The target is a putative helix-turn-helix transcriptional regulator from Brochothrix, possibly just one domain of it. The binder is a 67-residue minibinder. Every structure and binding effect described here is computed, not measured.

Target sequence: MKLTIWKTTYRLLTEQKTPFSKLSIRAICEACAIHHTSFYYHFNDKFDLFNFGIQQLLADYERLSIQTKFTSPFSVSNTFFKNSDLQLLITAQTHDPLAPSLITRYAEKQLVTEAFLYLENKTISVPQQLLAQQLVRTIFTISDWSQTQAHISDTELDVLYQELTANLFI

Starting binder: VNFAEARRKLQQLIEDAREAEEEEDDDDEDGGGLFSRDGQENLNYFFKLTFGDDPALIQQFLDYLLQ

This is the structural model for those sequences.
Amino acid sequence: MKLTIWKTTYRLLTEQKTPFSKLSIRAICEACAIHHTSFYYHFNDKFDLFNFGIQQLLADYERLSIQTKFTSPFSVSNTFFKNSDLQLLITAQTHDPLAPSLITRYAEKQLVTEAFLYLENKTISVPQQLLAQQLVRTIFTISDWSQTQAHISDTELDVLYQELTANLFI
Amino acid sequence: VNFAEARRKLQQLIEDAREAEEEEDDDDEDGGGLFSRDGQENLNYFFKLTFGDDPALIQQFLDYLLQ
Repeated sequence: MKLTIWKTTYRLLTEQKTPFSKLSIRAICEACAIHHTSFYYHFNDKFDLFNFGIQQLLADYERLSIQTKFTSPFSVSNTFFKNSDLQLLITAQTHDPLAPSLITRYAEKQLVTEAFLYLENKTISVPQQLLAQQLVRTIFTISDWSQTQAHISDTELDVLYQELTANLFI
Repeated sequence: VNFAEARRKLQQLIEDAREAEEEEDDDDEDGGGLFSRDGQENLNYFFKLTFGDDPALIQQFLDYLLQ
């Protein structure tokens, strides 16, 4: 049932391009042909549903090797997300005042969790949680910077990441 | 935080809620209006996502809006 509600909601967000902030629980229930009680049995609100949906769209990415994600983050991410269902959602919701930040916040939190696990078998001189956050922030800093640059390959972005983080390990 | 971008997002949420209220029918105001549950949750998440739980930053934004 959760996945059915999400699949219907995903089509409203991408095919009909309904802005997430304008999408009511009533409209979701009508599109699913369910009662509000059935919705609230599964989800606390539409934000709970949206987080569940992002988790589904990222499930296969989360199964990829943590070692690869924090060695070559740009090559891995671009290959995986090119023409993906997540990319289609991001494109369809670009102008919504909430959805882009909800997606970014979820993705960042998951990457920090994975970076923490990546660091468990490394020799480091700083607190593990702090370094995990720094690795992820470095990825996002490079990503944001690259948007104002002439074409830079994913491999070159990976090298920049590796150079900026090299001295954080003993 | 970009206060001008935050203002634009807040204005979008308010305008969308006004449009939902103007589409009256025989039902209650349970839809997408500003005082509805969905409208209030949109505002709560806007402030959480934009400013976190930093009351000083929220106050600076409110001061910005009143200029």

The site has a nonpolar stretch formed by the target's Pro97, Leu98, Leu102 and Phe47, along with polar Ser21, acidic Asp45 and basic Lys22, Lys46 and Arg105. The binder meets it with helices 1 and 2. Swapped residues always belong to the binder, and each trial builds on the baseline, the best design so far.

## Trial 1

Lys9→Tyr + Glu19→Asp alters helix 1, where Lys9 rests on the target's Pro97 and Glu19 forms a salt bridge with its Lys22. Judged against the baseline, the variant's predicted hold is far looser. No reliable pose emerges. Aspartate keeps the charge but may be too short for the bridge, and tyrosine may fit poorly against the proline.

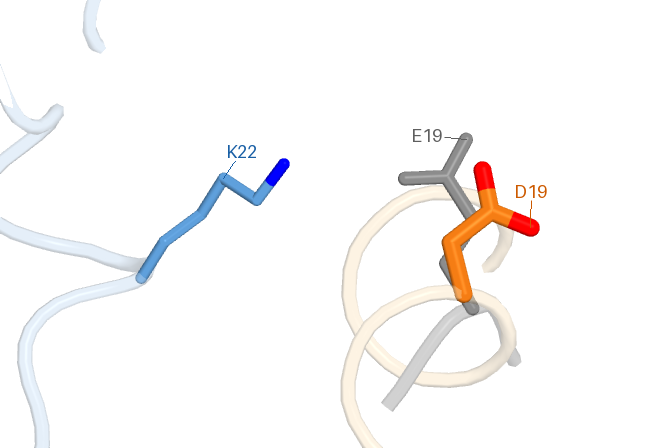
Glu19→Asp on the baseline pose near Lys22, with the old side chain gray, the new one orange and target residues blue. In every panel, a dashed line is a polar contact in that particular model; the description keeps to bonds found in a majority of the models.

## Trial 2

Asp38→Met + Glu41→Val + Asn42→Glu alters helix 2. Asp38 hydrogen-bonds to the target's Ile25 backbone, and Glu41 touches its Phe47 and like-charged Asp45. Asn42 hydrogen-bonds to the target's Ser21 backbone and Lys46, and touches Leu98. These swaps are predicted to leave a much weaker binder, with no dependable placement. Neither methionine nor charged glutamate has a side-chain donor for a backbone carbonyl, which may matter here.

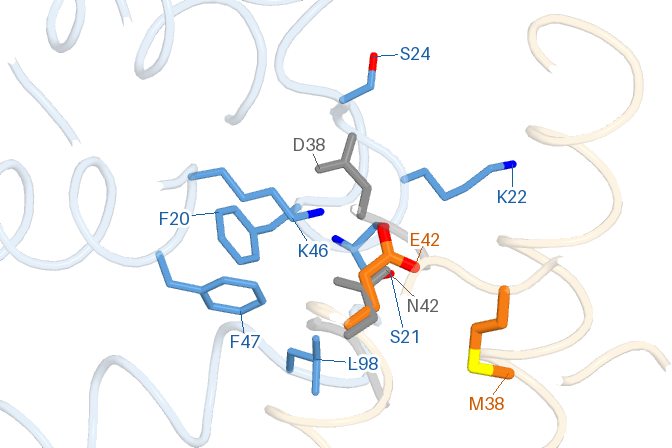
Asn42→Glu and Asp38→Met on the baseline pose, near the target's Ser21, Lys46 and Leu98.

## Trial 3

Asp16→Gly + Leu49→His touches both helices. Asp16 lies against the target's Lys22, while Leu49 packs on its Ser101, Leu102 and Arg105 and makes a backbone hydrogen bond to that arginine. For this pair, predicted binding is far lower, and the pose is uncertain. Glycine may loosen helix 1, and histidine is a polar substitute for a leucine that meets another leucine.

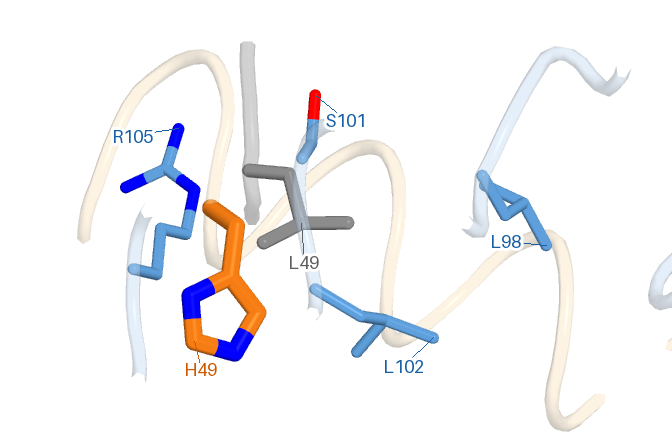
Leu49→His beside the target's Leu98, Ser101, Leu102 and Arg105.

## Trial 4

The swaps are Asp27→Tyr + Glu41→Met + Phe46→Glu + Leu49→Glu. Asp27, in the loop, has no lasting target contact. Glu41 meets the target's Asp45 and Phe47, Phe46 grazes its Leu98, and Leu49 covers its Leu102. This form is predicted to grip much less tightly and finds no settled position. Two new charges beside the target's leucines would be costly to bury, a plausible cause.

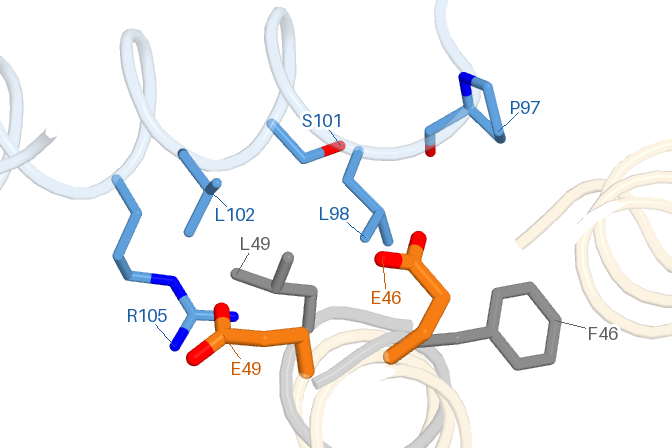
Leu49→Glu and Phe46→Glu on the baseline pose, near the target's Leu98, Leu102 and Arg105.

## Trial 5

Asp16→Tyr + Asn42→Phe + Tyr45→Val replaces the contact with the target's Lys22, the hydrogen bonds to its Ser21 and Lys46, and a ring lying on its Phe47 and Leu102. Against the baseline, the modelled hold is far looser, with no trustworthy pose. Phenylalanine cannot make asparagine's bonds, and valine probably falls short of the surface that Tyr45 covers. The effect of Tyr16 cannot be separated from these.

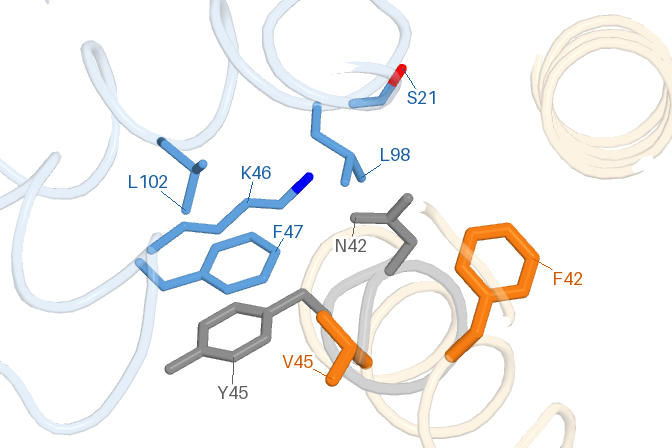
Asn42→Phe and Tyr45→Val on the baseline pose, near the target's Ser21, Lys46, Phe47 and Leu102.

## Trial 6

In Leu13→Glu + Asn42→Tyr + Leu49→Met, Leu13 starts out against the target's Pro97 and Leu98, Asn42 bonded to its Ser21 and Lys46, and Leu49 on its Leu102. The swaps are expected to leave a far weaker binder. Its placement is unresolved. Glutamate brings charge to a nonpolar patch, and tyrosine is probably too long to reproduce asparagine's bonds.

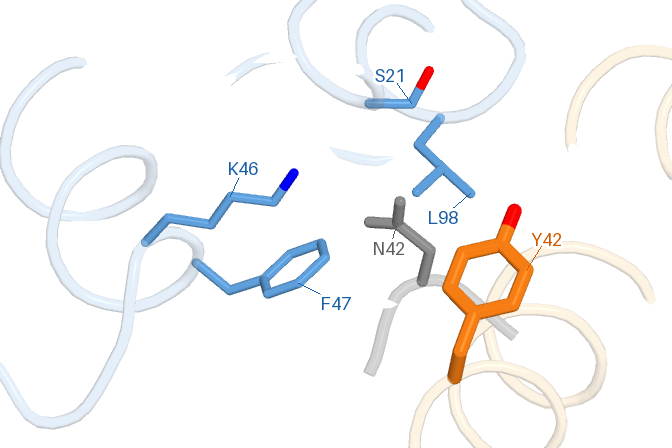
Asn42→Tyr on the baseline pose, near the target's Ser21, Lys46, Phe47 and Leu98.

## Trial 7

Gln12→Leu + Tyr45→Leu changes one residue touching the target's Pro97 and another spanning its Phe47 and Leu102. Here computed binding is much lower, and no convincing complex forms. Leucine suits nonpolar partners in principle, so the loss may reflect a need for tyrosine's shape or glutamine's polar tip.

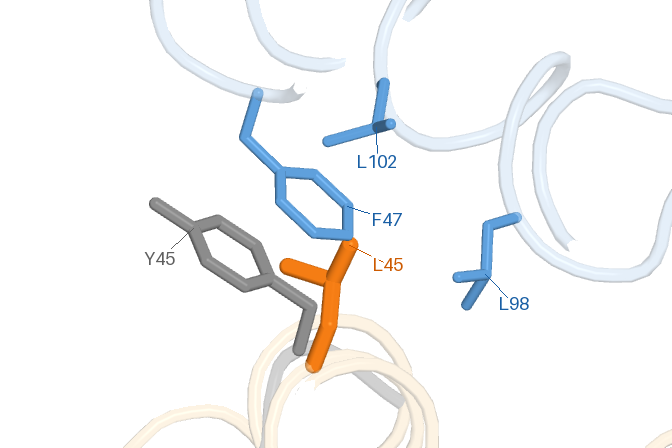
Tyr45→Leu on the baseline pose, near the target's Phe47, Leu98 and Leu102.

## Trial 8

Asn42→Ile + Leu49→Tyr replaces the hydrogen-bonding partner of the target's Ser21 and Lys46 and the leucine against its Leu102 and Arg105. This form is predicted to grip less tightly, a clear drop though not a drastic one. The pose is again unreliable. Isoleucine may leave the target's polar groups unpartnered, and tyrosine may crowd the leucine's spot.

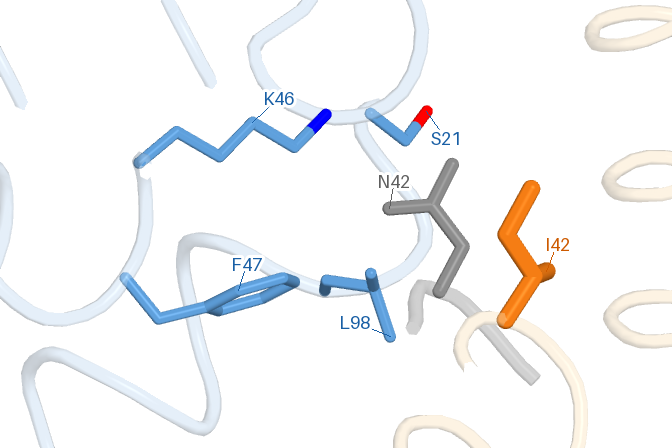
Asn42→Ile on the baseline pose, near the target's Ser21, Lys46, Phe47 and Leu98.

## Trial 9

The swaps are Leu13→Ile + Asp16→Tyr + Lys48→Tyr. Leu13 sits on the target's Pro97 and Leu98, Asp16 touches its Lys22, and Lys48 only brushes its Arg105. Judged against the baseline, the predicted hold is far firmer, and all three swaps carry forward.

Ile13 keeps both contacts, Tyr16 spreads over the target's Pro19, Ser21 and Lys22, and Tyr48 packs against its Arg105. The binder's Gln12 gains a hydrogen bond to the target's His95 backbone, and Glu41 stops packing on the target's Asp45. Aromatic rings lie well along lysine and arginine side chains, so broader coverage is a likely reason, though no swap is isolated. Tyr16 also appears in trial 5, which suggests that its companions cause that loss.

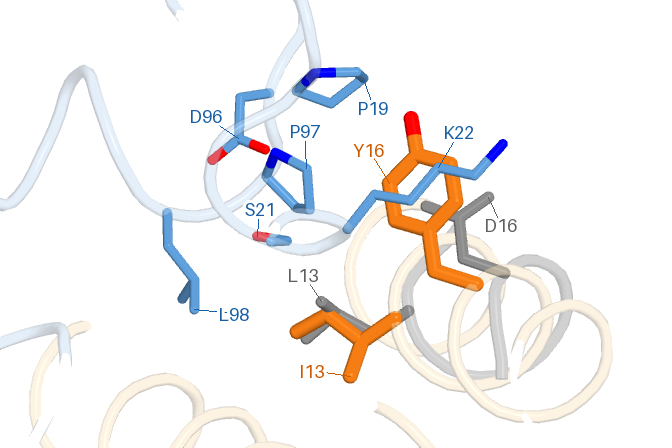
Asp16→Tyr and Leu13→Ile beside the target's Pro19, Ser21, Lys22, Pro97 and Leu98.

## Trial 10

With Lys9→Ile + Asn42→Leu + Tyr45→Phe, the old residues are those on the target's Pro97, its Ser21 and Lys46, and its Phe47 and Leu102, respectively. Swapping these in is predicted to leave a much weaker binder, without a credible pose. Leucine is close to asparagine in size but has no polar group, pointing again to the hydrogen bonds. The other two swaps may contribute.

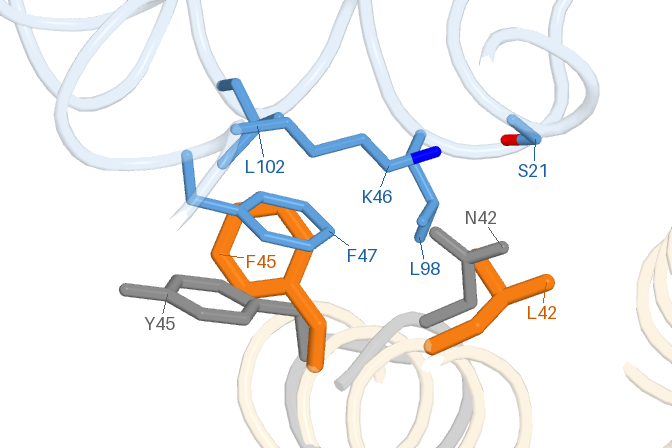
Asn42→Leu and Tyr45→Phe on the baseline pose, near the target's Ser21, Lys46, Phe47 and Leu102.

## Trial 11

The swaps are Lys9→Arg + Gln12→Asn + Asp28→Phe + Asp38→Ile. Lys9 and Gln12 touch the target's Pro97, with Gln12 also bonded to its His95 backbone. Asp28 forms a salt bridge with the target's Arg26, and Asp38 bonds to its Ile25 backbone. For this set, predicted binding is far lower and the placement doubtful. Two polar links become impossible, and the shorter Asn12 may miss a third.

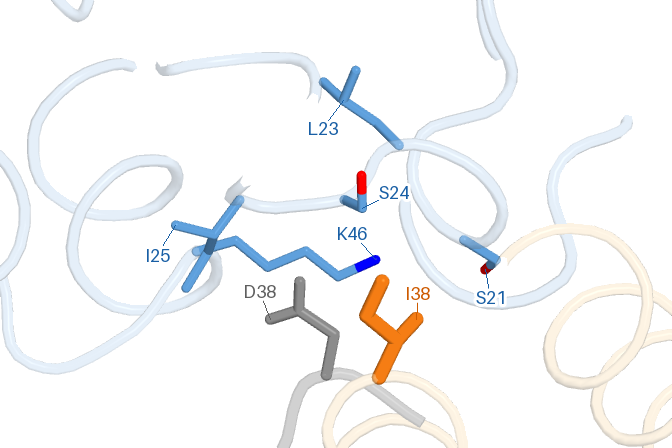
Asp38→Ile on the baseline pose, near the target's Ser24, Ile25 and Lys46.

## Trial 12

Asp26→Glu + Phe35→Gln changes two loop residues, neither in steady contact with the target. This form is predicted to grip more tightly and becomes the baseline. The new residues make no lasting contact either, so the interface does not explain the gain.

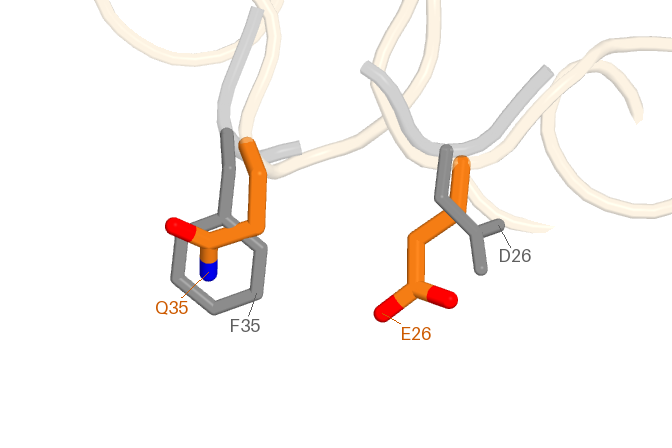
Asp26→Glu and Phe35→Gln, with no target residue close enough to draw.

## Trial 13

Asp38→Asn + Glu41→Thr removes two acids from helix 2. Asp38 bonds to the target's Ile25 backbone and packs on its Ile25 and Lys46, while Glu41 touches its Phe47 near Asp45. Compared with the baseline, the computed hold is far looser.

Asn38 hydrogen-bonds to the target's Lys46 instead of Ile25, and Thr41 stays on its Phe47. In the binder's loop, Asp28 loses its salt bridge to the target's Arg26, and Asp30 loses hydrogen bonds to the Arg26 backbone and Tyr40. Those losses may outweigh any relief of charge repulsion.

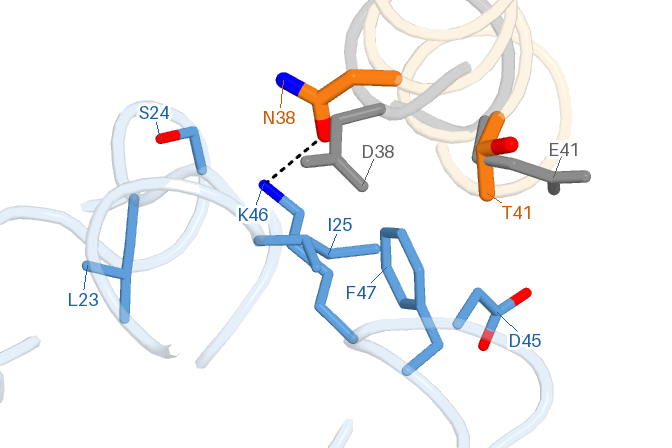
Asp38→Asn and Glu41→Thr beside the target's Ile25, Asp45, Lys46 and Phe47.

## Trial 14

Asp38→Asn + Asn44→Arg changes the residue against the target's Ile25 and Lys46, and a helix 2 residue with no steady contact. These swaps are predicted to leave a roughly equal binder, so the baseline stays. Asn38 bonds to and packs on the target's Lys46, while Arg44 finds no regular partner. One hydrogen bond seems to stand in for another.

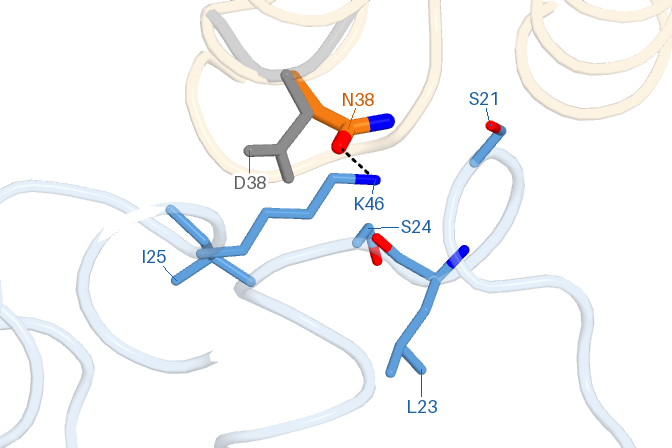
Asp38→Asn beside the target's Ser21, Ile25 and Lys46.

## Trial 15

In Glu41→Thr + Thr50→Asn, Glu41 starts on the target's Phe47 near Asp45, and Thr50 has no lasting contact. For this pair, modelled binding is much lower.

Thr41 touches both of those target residues, and Asn50 has no steady partner. The binder's Asp38 shifts its packing from the target's Lys46 to Ser24, and Asp30 again loses its bonds to the target's Arg26 and Tyr40. As in trial 13, Thr41 comes with a less well attached loop, which may account for the drop.

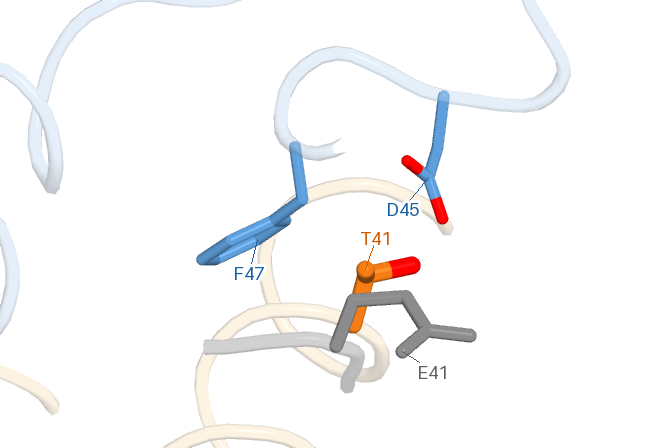
Glu41→Thr beside the target's Asp45 and Phe47.

## Trial 16

The swaps are Asp38→Asn + Gly39→Phe + Glu41→Thr + Asn44→Arg. Asp38 meets the target's Ile25 and Lys46, Glu41 meets its Phe47 near Asp45, and Gly39 and Asn44 have no steady contacts. This form is predicted to grip more tightly, and all four swaps are kept.

Asn38 now bonds to both the target's Ser21 backbone and Lys46, and Thr41 rests on its Phe47. The loop keeps its links, and the binder's Glu24 gains a salt bridge with the target's Arg26. Phe39 and Arg44 make no regular contact, yet they are all that separates this variant from trial 13. Replacing glycine may steady helix 2 and let Thr41 be accommodated, but Phe39 is never tried alone.

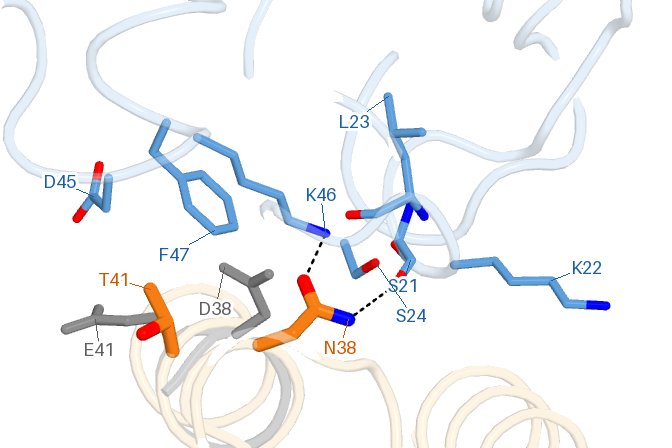
Asp38→Asn and Glu41→Thr beside the target's Ser21, Asp45, Lys46 and Phe47.

## The final design

The best design combines the swaps of trials 9, 12 and 16. It has a confidently modelled interface and is predicted to bind far better than the start.

Final binder: VNFAEARRKLQQIIEYAREAEEEEDEDDEDGGGLQSRNFQTNLRYFFYLTFGDDPALIQQFLDYLLQ

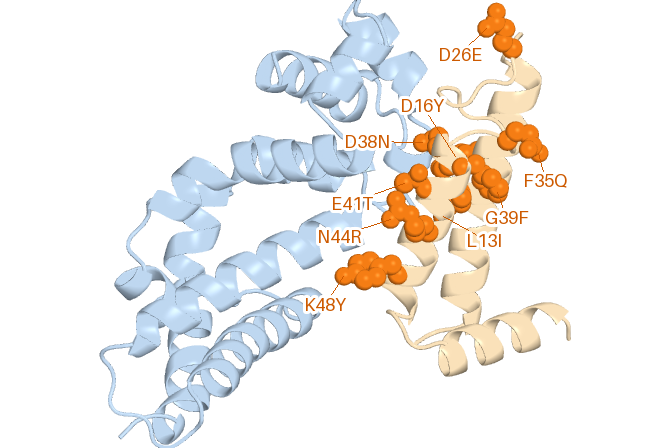
The final complex, with the target pale blue, the binder pale orange and side chains that differ from the start as orange spheres.

## What the target wants

On helix 1, the predictions favor a branched nonpolar residue at 13 against the target's Pro97 and Leu98, and tyrosine at 16 across its Pro19, Ser21 and Lys22. They also favor keeping Lys9 on the target's Pro97, Gln12 for its His95 backbone, and Glu19 and Glu23 for its Lys22.

On helix 2, they favor small polar side chains at 38 and 42, finally both asparagine, bonding to the target's Ser21 and Lys46. Beyond these, Tyr45 covers the target's Phe47 and Leu102, Leu49 its Leu102 and Arg105, and Tyr48 its Arg105. In the loop, acidic Glu24 and Asp28 pair with the target's Arg26, while Asp30 joins the binder's Arg37 in bonding to the target's Tyr40.

The predictions disfavor nonpolar residues at 38 and charges facing the target's leucines. Every variant replacing Asn42, Tyr45 or Leu49 fares worse, though always with other swaps present. Thr41 is favored only alongside Asn38, Phe39 and Arg44, so it is best treated as part of that set.